# Reading a nanobody interface on phosphoribosyl-AMP cyclohydrolase

The most distinctive residue of this site is a tyrosine on a target loop, which offers a binder both a ring to lean on and a hydrogen-bond partner. The target is phosphoribosyl-AMP cyclohydrolase from Candidatus Bathyarchaeota archaeon, and the binder is a 118-residue nanobody.

Target sequence: MEKLTLNPEKAKEIAEKLNYRHNGLVVVVAQEAETDKVLMVAFADKEAIEKTLTTGFVHYWSTQRKKLWLKGETSGNYQTLKEIYFDCDLDAVLVKVYQTGGACHLGYKTCFFRKLEDGKLQIVEKKVFGGKSEKPE

Starting nanobody: QVQLVESGGGLVQPGGSLRLSCVASGFTVSFPASNWFRQAPGKEREFVAGVLYVDDSTYYADSVKGRFTVSRDDAKNTVYLQMNSLKPEDTGVYYCKRVRESTLKALWGQGTQVTVSS

This is the structural model for those sequences.
Amino acid sequence: MEKLTLNPEKAKEIAEKLNYRHNGLVVVVAQEAETDKVLMVAFADKEAIEKTLTTGFVHYWSTQRKKLWLKGETSGNYQTLKEIYFDCDLDAVLVKVYQTGGACHLGYKTCFFRKLEDGKLQIVEKKVFGGKSEKPE
Amino acid sequence: QVQLVESGGGLVQPGGSLRLSCVASGFTVSFPASNWFRQAPGKEREFVAGVLYVDDSTYYADSVKGRFTVSRDDAKNTVYLQMNSLKPEDTGVYYCKRVRESTLKALWGQGTQVTVSS
Repeated sequence: MEKLTLNPEKAKEIAEKLNYRHNGLVVVVAQEAETDKVLMVAFADKEAIEKTLTTGFVHYWSTQRKKLWLKGETSGNYQTLKEIYFDCDLDAVLVKVYQTGGACHLGYKTCFFRKLEDGKLQIVEKKVFGGKSEKPE
Repeated sequence: QVQLVESGGGLVQPGGSLRLSCVASGFTVSFPASNWFRQAPGKEREFVAGVLYVDDSTYYADSVKGRFTVSRDDAKNTVYLQMNSLKPEDTGVYYCKRVRESTLKALWGQGTQVTVSS
């Protein structure tokens, strides 16, 4: 897999083109490059976009912790950037990634592991890490 | 083929220090990221420290901030964990987890025992 990176000046130039209309944030959709599986949705500020582009590892802005967040910083389950797409209004991005391990803190490959079936939220994914790896199940 | 070997564990008194090493054996390989985890008996493995190589950013669990330092020596393909001001709560088996550049999959070492007691 070929990791996408830009030099710092180009990364800053690209990040400045985005429309951060969600209180200084853009929406980020992470999708597994090989399977097209949607892994998670989160937010990024300008710095998170710049660091994602310069390092080739996806960074987010945590709205709960109100801080920059390297995906995988405490789990080792990094998202390595392969491609990035920008929506028509430049206020959302799609990052195509290789997901080390899984994206969900509860141990699933995807954060979208619950499906509405028969009027109920059913778990429809199997855990791919957790328990013995990084945190309690 | 490629194996991670931790070393530097042992028995130490509270307040003491240890430096753990994690070396990759075999042919030279690149690792863009490395993490340390630990596991006390009967407990789940927990994150301790990590480093992202491209920008040298470092990350620590709250319980070890200010006491532990992660570092690396690329020439020796080794990542270190300097552990100062050790407490009995730091007792456990310490594992390194390193992401391999070529596959982006993680490798785990076999662990090294750290025991902090009088």

Every structure and binding outcome here is a computed prediction, with nothing measured. Numbering runs sequentially along each chain and follows no antibody scheme.

That tyrosine is target Tyr78. At the start, binder Ala33 and Val99 rest against it, and binder Asn35 hydrogen-bonds to it. To one side, CDR2 covers target Thr55, Phe57, Leu70 and Glu73, while CDR3 reaches target Thr80, Tyr98 and Thr100. Each step makes its substitutions in the best design so far.

## CDR1 and CDR3 around target Tyr78

Step 1 makes S34G in CDR1, and the predicted outcome is a large loss of binding. Neither serine nor glycine keeps a steady contact with the target, and binder Asp55 even gains a salt bridge to target Lys51, so the contacts don't explain the loss. Glycine may loosen the backbone between binder Ala33 and Asn35, which both face target Tyr78. The starting design stays.

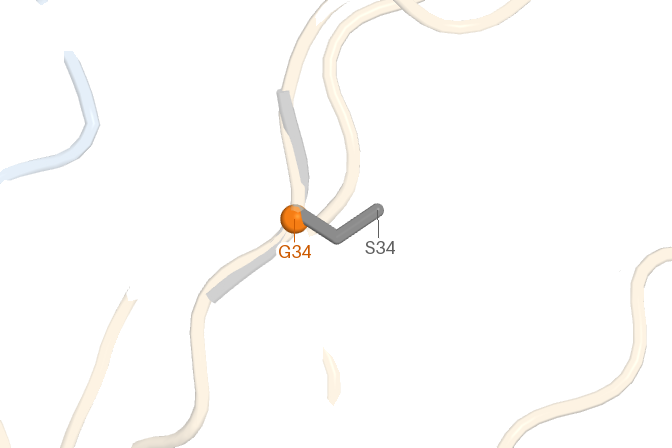
S34G, with the old side chain gray and the new residue orange; target residues, blue in close-ups, are too distant to appear here. The close-ups each come from a single predicted structure, whose polar contacts are dashed; the text follows the consensus of the predictions, so the two can differ.

With A33P/N35S/L104M included, the step 2 binder is expected to fall far short of the starting design. The variant has no reliable placement on the target, so only the old contacts can guide us. The CDR1 substitutions alter both the packing and the hydrogen bond at target Tyr78, while a flexible methionine replaces the CDR3 leucine lying on target Thr80 and Tyr98. Any of them could be responsible, and none is kept.

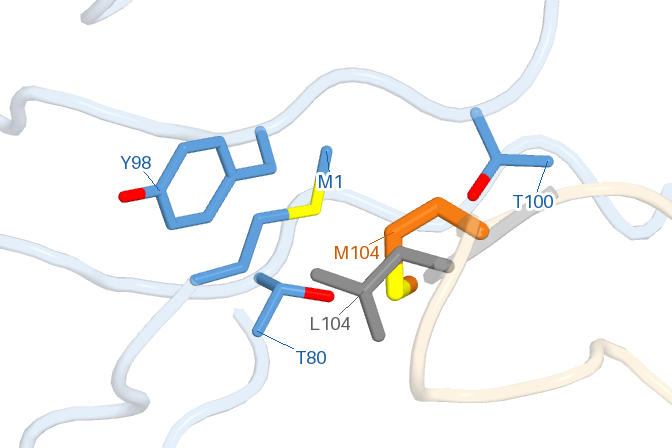
L104M beside target Met1, Thr80, Tyr98 and Thr100.

In step 3, the computed verdict on P32I/V99T/L104I is improved binding. In CDR1, Ile32 lies against target Phe57 as proline did. In CDR3, Thr99 only grazes target Gly76, Tyr78 and Thr100, where valine sat firmly on the tyrosine. Binder Ile104 keeps the contact with target Tyr98 and the backbone hydrogen bond to Thr100, but trades Thr80 for Met1 and Gln99.

Binder Leu52 also picks up target Tyr78. Better hydrophobic fit is a plausible reason for the gain, though no single substitution can be credited. This becomes the best design so far.

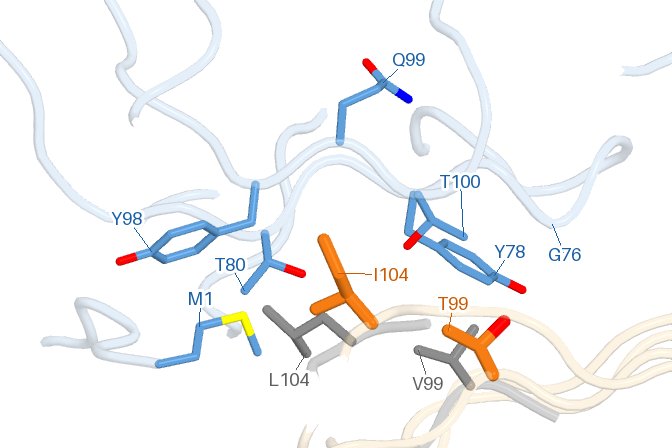
L104I and V99T among target Met1, Gly76, Tyr78, Thr80, Tyr98, Gln99 and Thr100.

The step 4 sequence, containing S30D/I32P/I104F, is predicted to bind much more loosely. It adds a charge at a CDR1 position with no stable target contact, restores proline next to target Phe57, and puts a bulky ring where isoleucine met target Tyr98. How the variant would sit is uncertain, so the cause stays open. The step 3 design carries on.

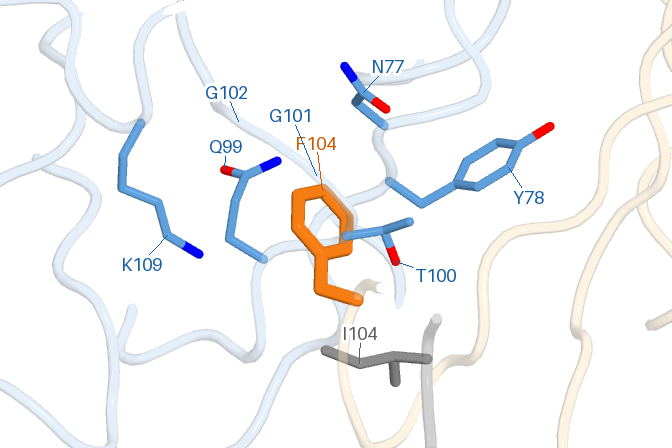
I104F, with the variant overlaid on the earlier design's pose, near target Asn77, Tyr78, Gln99 and Thr100.

Within the binder, the T99V substitution of step 5 increases predicted affinity. Threonine and valine have nearly the same shape, differing by a hydroxyl versus a methyl. Where threonine made only glancing contact, valine settles onto target Tyr78 and Thr100, which suggests that this spot prefers a small, fully nonpolar branch.

Elsewhere, binder Lys97 gains contact with target Gly76, binder Trp108 meets target Lys135, and binder Lys65 no longer sits near the like charge of target Lys67. Valine is carried forward, so the best design so far differs from the start by P32I/L104I. Step 3 evidently gained despite its threonine: a helpful group of substitutions can hide a harmful member.

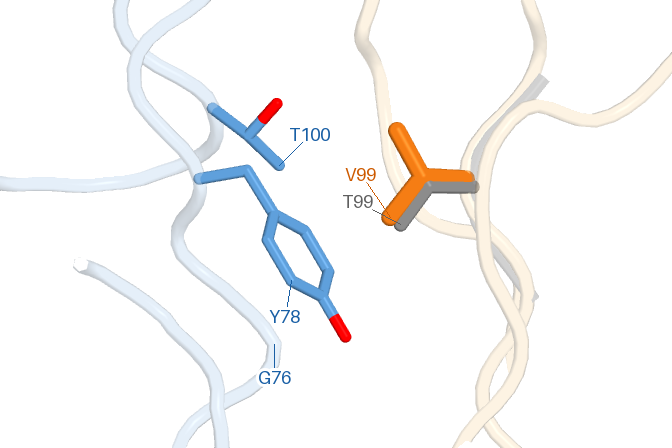
T99V next to target Gly76, Tyr78 and Thr100.

In step 6, the modelled grip of the A33V/R100I/I104F variant loosens sharply, and no trustworthy binding arrangement emerges. Binder Ala33 sat directly against target Tyr78, where a branched valine may not fit, and phenylalanine may likewise crowd target Tyr98. Binder Arg100 had no lasting target contact, though it could matter to the shape of CDR3. All three substitutions are dropped.

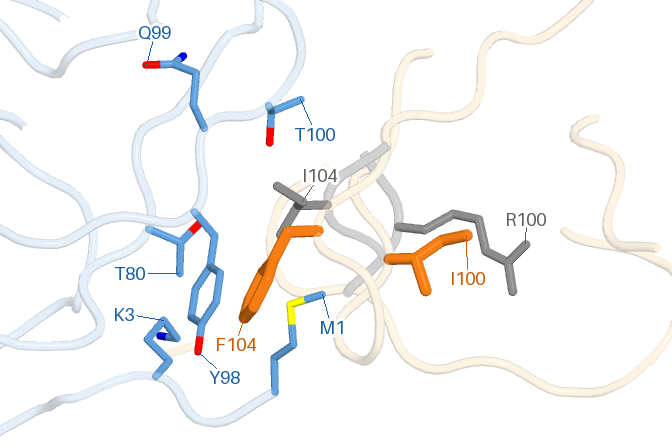
I104F and R100I with target Met1, Lys3, Thr80, Tyr98, Gln99 and Thr100.

## The CDR2 flank and the center of the site

Step 7 brings V54T/Y59V/V99I, and the predicted outcome is a large loss of binding. In CDR2, Val54 covered target Thr55 and Phe57, and Tyr59 lay along target Leu70 and Glu73. The substitutions make the first more polar and the second much shorter, while adding bulk against target Tyr78. Each is a possible cost, but without a dependable complex they can't be told apart. The step 5 design stays.

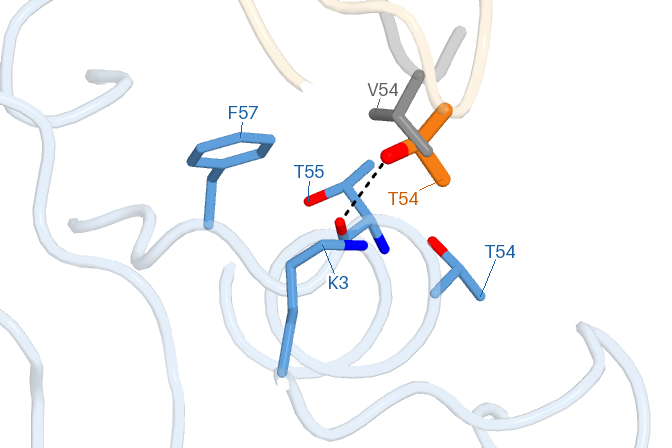
V54T near target Lys3, Thr54, Thr55 and Phe57.

With A33I/Y59W/T103N in place, the step 8 binder is expected to underperform the best design so far by a wide margin. Its position on the target is unresolved. Isoleucine enlarges the side chain facing target Tyr78, and tryptophan enlarges the one over target Leu70 and Glu73, so crowding is a reasonable guess. Binder Thr103, in CDR3, only brushed target Met1. Nothing is carried forward.

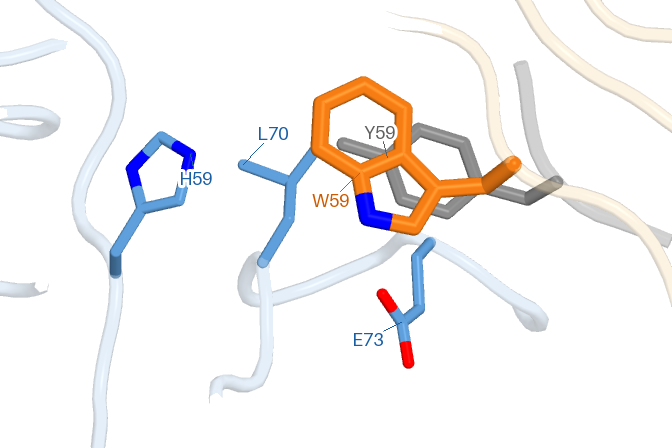
Y59W on the binder, beside the target's His59, Leu70 and Glu73.

The computed verdict on V99H, alone in step 9, is greatly reduced binding. Valine fitted against target Tyr78 and Thr100, whereas the histidine variant finds no convincing pose. Its ring is both larger and more polar. Together with the threonine comparison, this suggests a snug, nonpolar space, and binder Val99 stays.

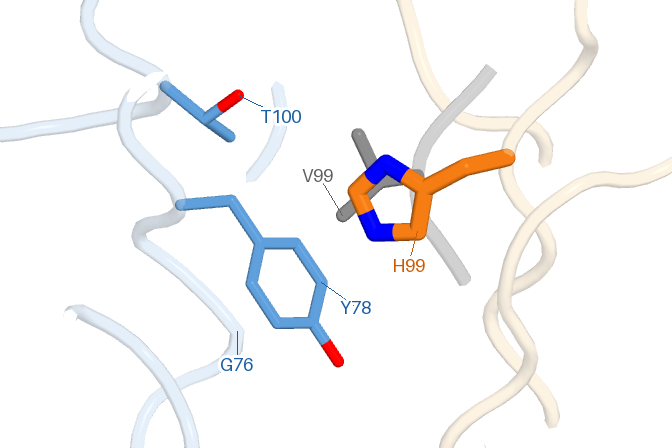
V99H with target Gly76, Tyr78 and Thr100.

The step 10 sequence, containing only N35Q, is predicted to hold the target far more loosely. Binder Asn35 hydrogen-bonded to target Tyr78, and glutamine offers the same amide one methylene farther out. No reliable complex forms in the model, so I infer that reach matters: the longer chain probably can't place its amide without pushing on its neighbors. Asparagine is retained.

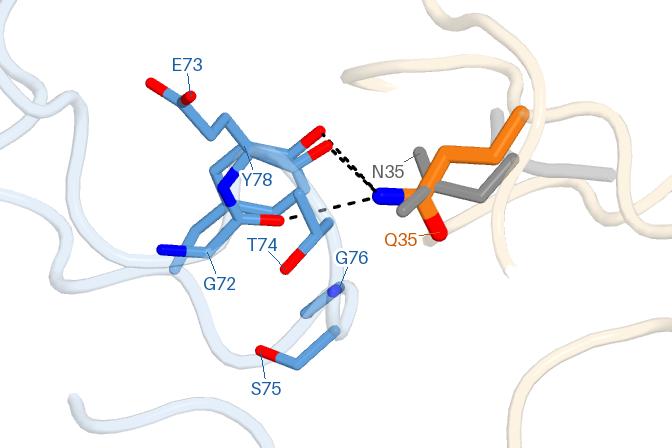
N35Q beside the target stretch from Gly72 to Gly76, and target Tyr78.

In step 11, the A33H/L52K/Y59E substitutions greatly decrease the binder's predicted affinity. Binder Leu52 lay among target Phe57, Leu70 and Tyr78, a hydrophobic patch where burying a lysine should be costly. Glutamate at binder position 59 would bring negative charge toward target Glu73, and histidine would add bulk at target Tyr78. These remain inferences, since the variant can't be placed with confidence, and it is set aside.

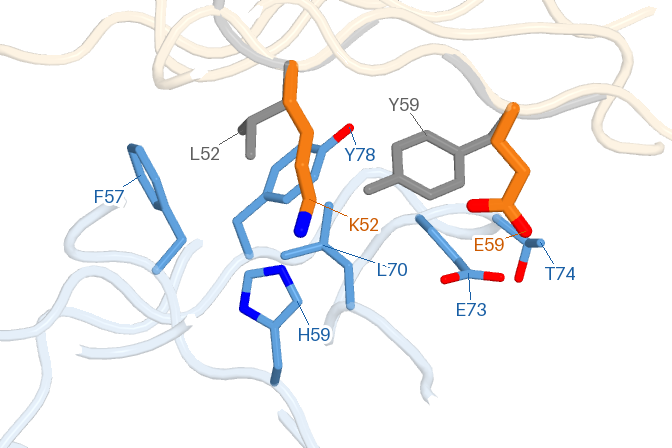
L52K and Y59E, superimposed on the earlier design's pose, with target Phe57, His59, Leu70, Glu73, Thr74 and Tyr78.

## The aromatic contacts at target Phe57, Tyr78 and Tyr98

In step 12, the modelled grip of the I32P/L52M/I104Y variant weakens greatly. Yet binder Pro32 still meets target Phe57, and binder Met52 keeps leucine's partners. Binder Tyr104 retains target Tyr98 and the backbone hydrogen bond to Thr100, exchanging Met1 and Gln99 for Thr80. Binder Trp108 loses target Lys135. Such modest shifts don't explain so large a drop, and touching the same residues need not mean fitting them equally well. The step 5 design stands.

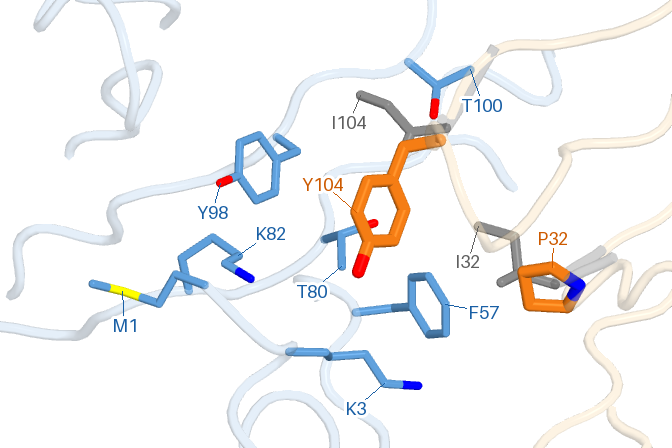
I104Y and I32P with target Met1, Phe57, Thr80, Tyr98 and Thr100.

For I32H/Y59W/V99A in step 13, the predicted outcome is a steep loss of binding, with no settled pose. Histidine puts a polar ring where isoleucine met target Phe57, and tryptophan needs more room over target Leu70 and Glu73. Alanine probably leaves a gap where valine touched target Tyr78 and Thr100. Their effects can't be separated, and none is kept.

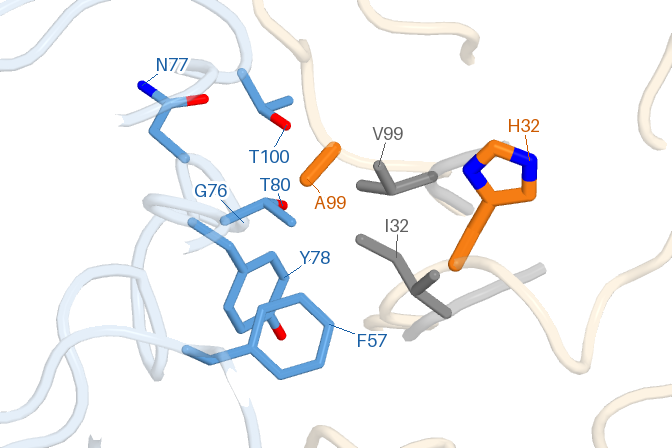
I32H and V99A, overlaid on the earlier design's pose, near target Phe57, Gly76, Asn77, Tyr78, Thr80 and Thr100.

Step 14 applies S30D/I32P/I104F again, now alongside binder Val99, and this binder is expected to trail the best design so far badly. As in step 4, the isoleucines facing target Phe57 and Tyr98 are replaced, and no credible complex results. Better packing at binder position 99 apparently can't rescue the combination, which is discarded.

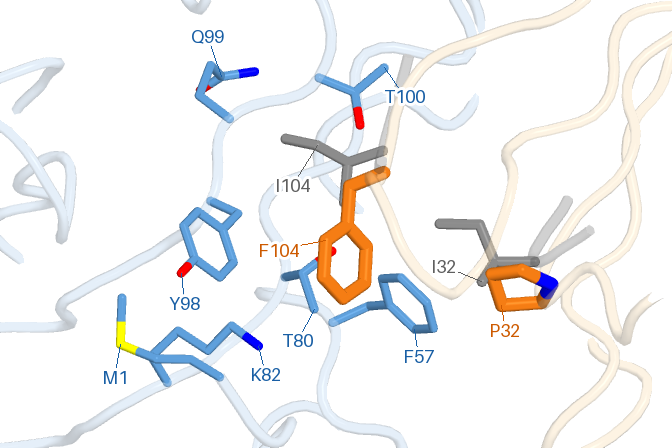
I104F and I32P among target Met1, Phe57, Thr80, Tyr98 and Thr100.

In step 15, the computed verdict on A33P is severely reduced binding. Alanine rested on target Tyr78, while the proline variant has no dependable placement. Proline adds a ring, restricts the backbone and removes its NH, any of which could upset a close fit. This substitution was part of step 2, and here it is enough to do the damage alone. Binder Ala33 stays.

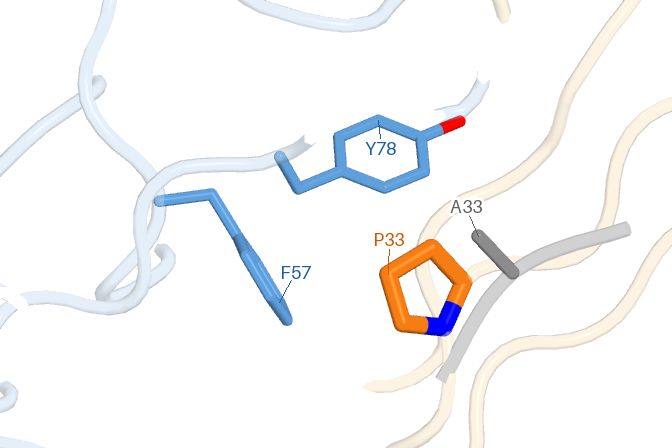
A33P next to target Phe57 and Tyr78.

## Polar contacts and the rim

The step 16 sequence, containing V51D/D55S/T103L, is predicted to bind far more weakly. The old contacts are all faint: binder Val51 with target Tyr78, binder Asp55 with target Thr55, and binder Thr103 with target Met1. They don't account for the loss, and the new pose is uncertain. The start of CDR2 often points into the nanobody's core, so an aspartate at position 51 might disturb the fold. The variant is dropped.

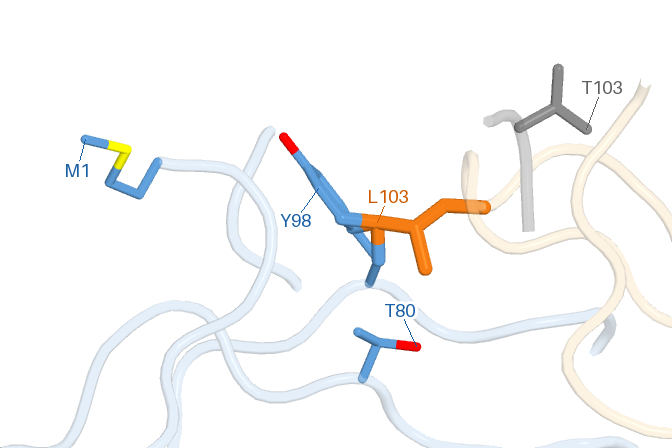
T103L beside target Met1, Thr80 and Tyr98.

Within the binder, the N35V/K97L/T103N substitutions of step 17 sharply lower predicted affinity. Binder Lys97, in CDR3, lay against target Gly76 and hydrogen-bonded to target Asn77 and the backbone of Ser75. Leucine's side chain can make neither bond, and valine can't replace the one from binder Asn35 to target Tyr78. Losing these polar anchors seems a likelier cause than the change at peripheral position 103, but there is no firm pose to check. The step 5 design stays.

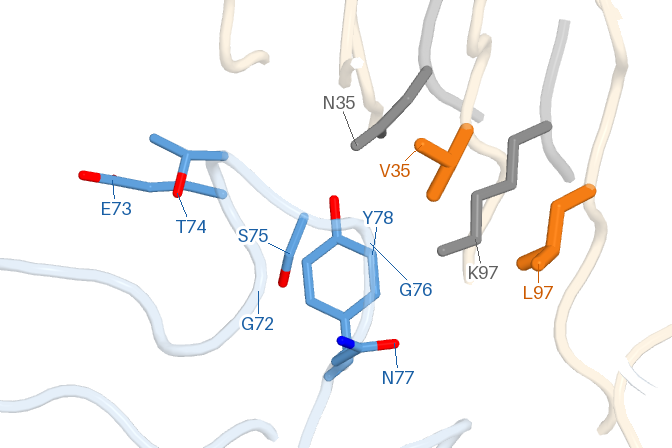
N35V and K97L along the target segment from Gly72 to Tyr78.

In step 18, the modelled grip of the Y59H/S102K/I104L variant tightens. Binder His59 keeps tyrosine's contacts with target Leu70 and Glu73 and adds a hydrogen bond to that glutamate, a natural partner for a ring NH. Binder Lys102 has no steady partner, where serine just grazed target Met1. Binder Leu104 returns to target Thr80, giving up Met1 and Gln99 while keeping Tyr98 and the backbone bond to Thr100.

Binder Asp55 also settles against target Thr55, and binder Trp108 leaves target Lys135. The new hydrogen bond is an attractive explanation, but no variant isolates it. All three substitutions are carried forward.

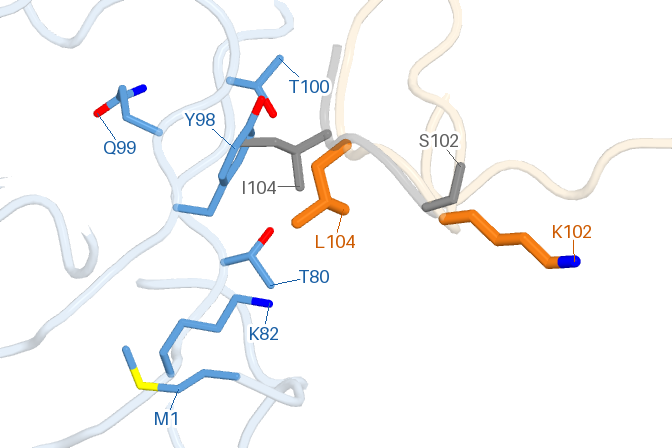
I104L and S102K with target Met1, Thr80, Lys82, Tyr98, Gln99 and Thr100.

## The interface as a whole

The step 18 design is the best overall. It differs from the start by P32I/Y59H/S102K and is predicted to bind far better, with a confidently modelled interface.

Final nanobody: QVQLVESGGGLVQPGGSLRLSCVASGFTVSFIASNWFRQAPGKEREFVAGVLYVDDSTHYADSVKGRFTVSRDDAKNTVYLQMNSLKPEDTGVYYCKRVREKTLKALWGQGTQVTVSS

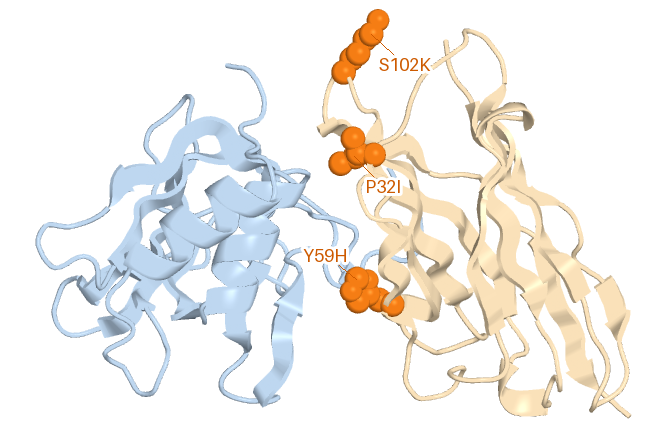
The whole final complex, with the target pale blue, the binder pale orange and the side chains that differ from the start as orange spheres.

Above all, the predictions favor a close fit around target Tyr78: a tiny alanine at binder position 33, a short amide at 35 and a small nonpolar valine at 99. Single substitutions support each choice, as well as keeping serine at 34. Next to them, binder Lys97 hydrogen-bonds to target Ser75 and Asn77, and framework Phe37 and Phe47 cover target Glu73 to Ser75.

On the flanks, the evidence comes from grouped substitutions and is less certain. The favored binder presents hydrophobic Ile32, Leu52 and Val54 to target Phe57, and a hydrogen-bonding histidine at 59 to target Glu73. At 104 it carries leucine or isoleucine against target Tyr98, with a backbone hydrogen bond to target Thr100.

The clearest things to avoid in the binder are proline at 33, glycine at 34, a longer amide at 35 and polar side chains at 99. More tentatively, the predictions also disfavor bulk at 33, aromatic rings at 104, charge at 51 or 52, and hydrophobic replacements for the polar anchors at 35 and 97.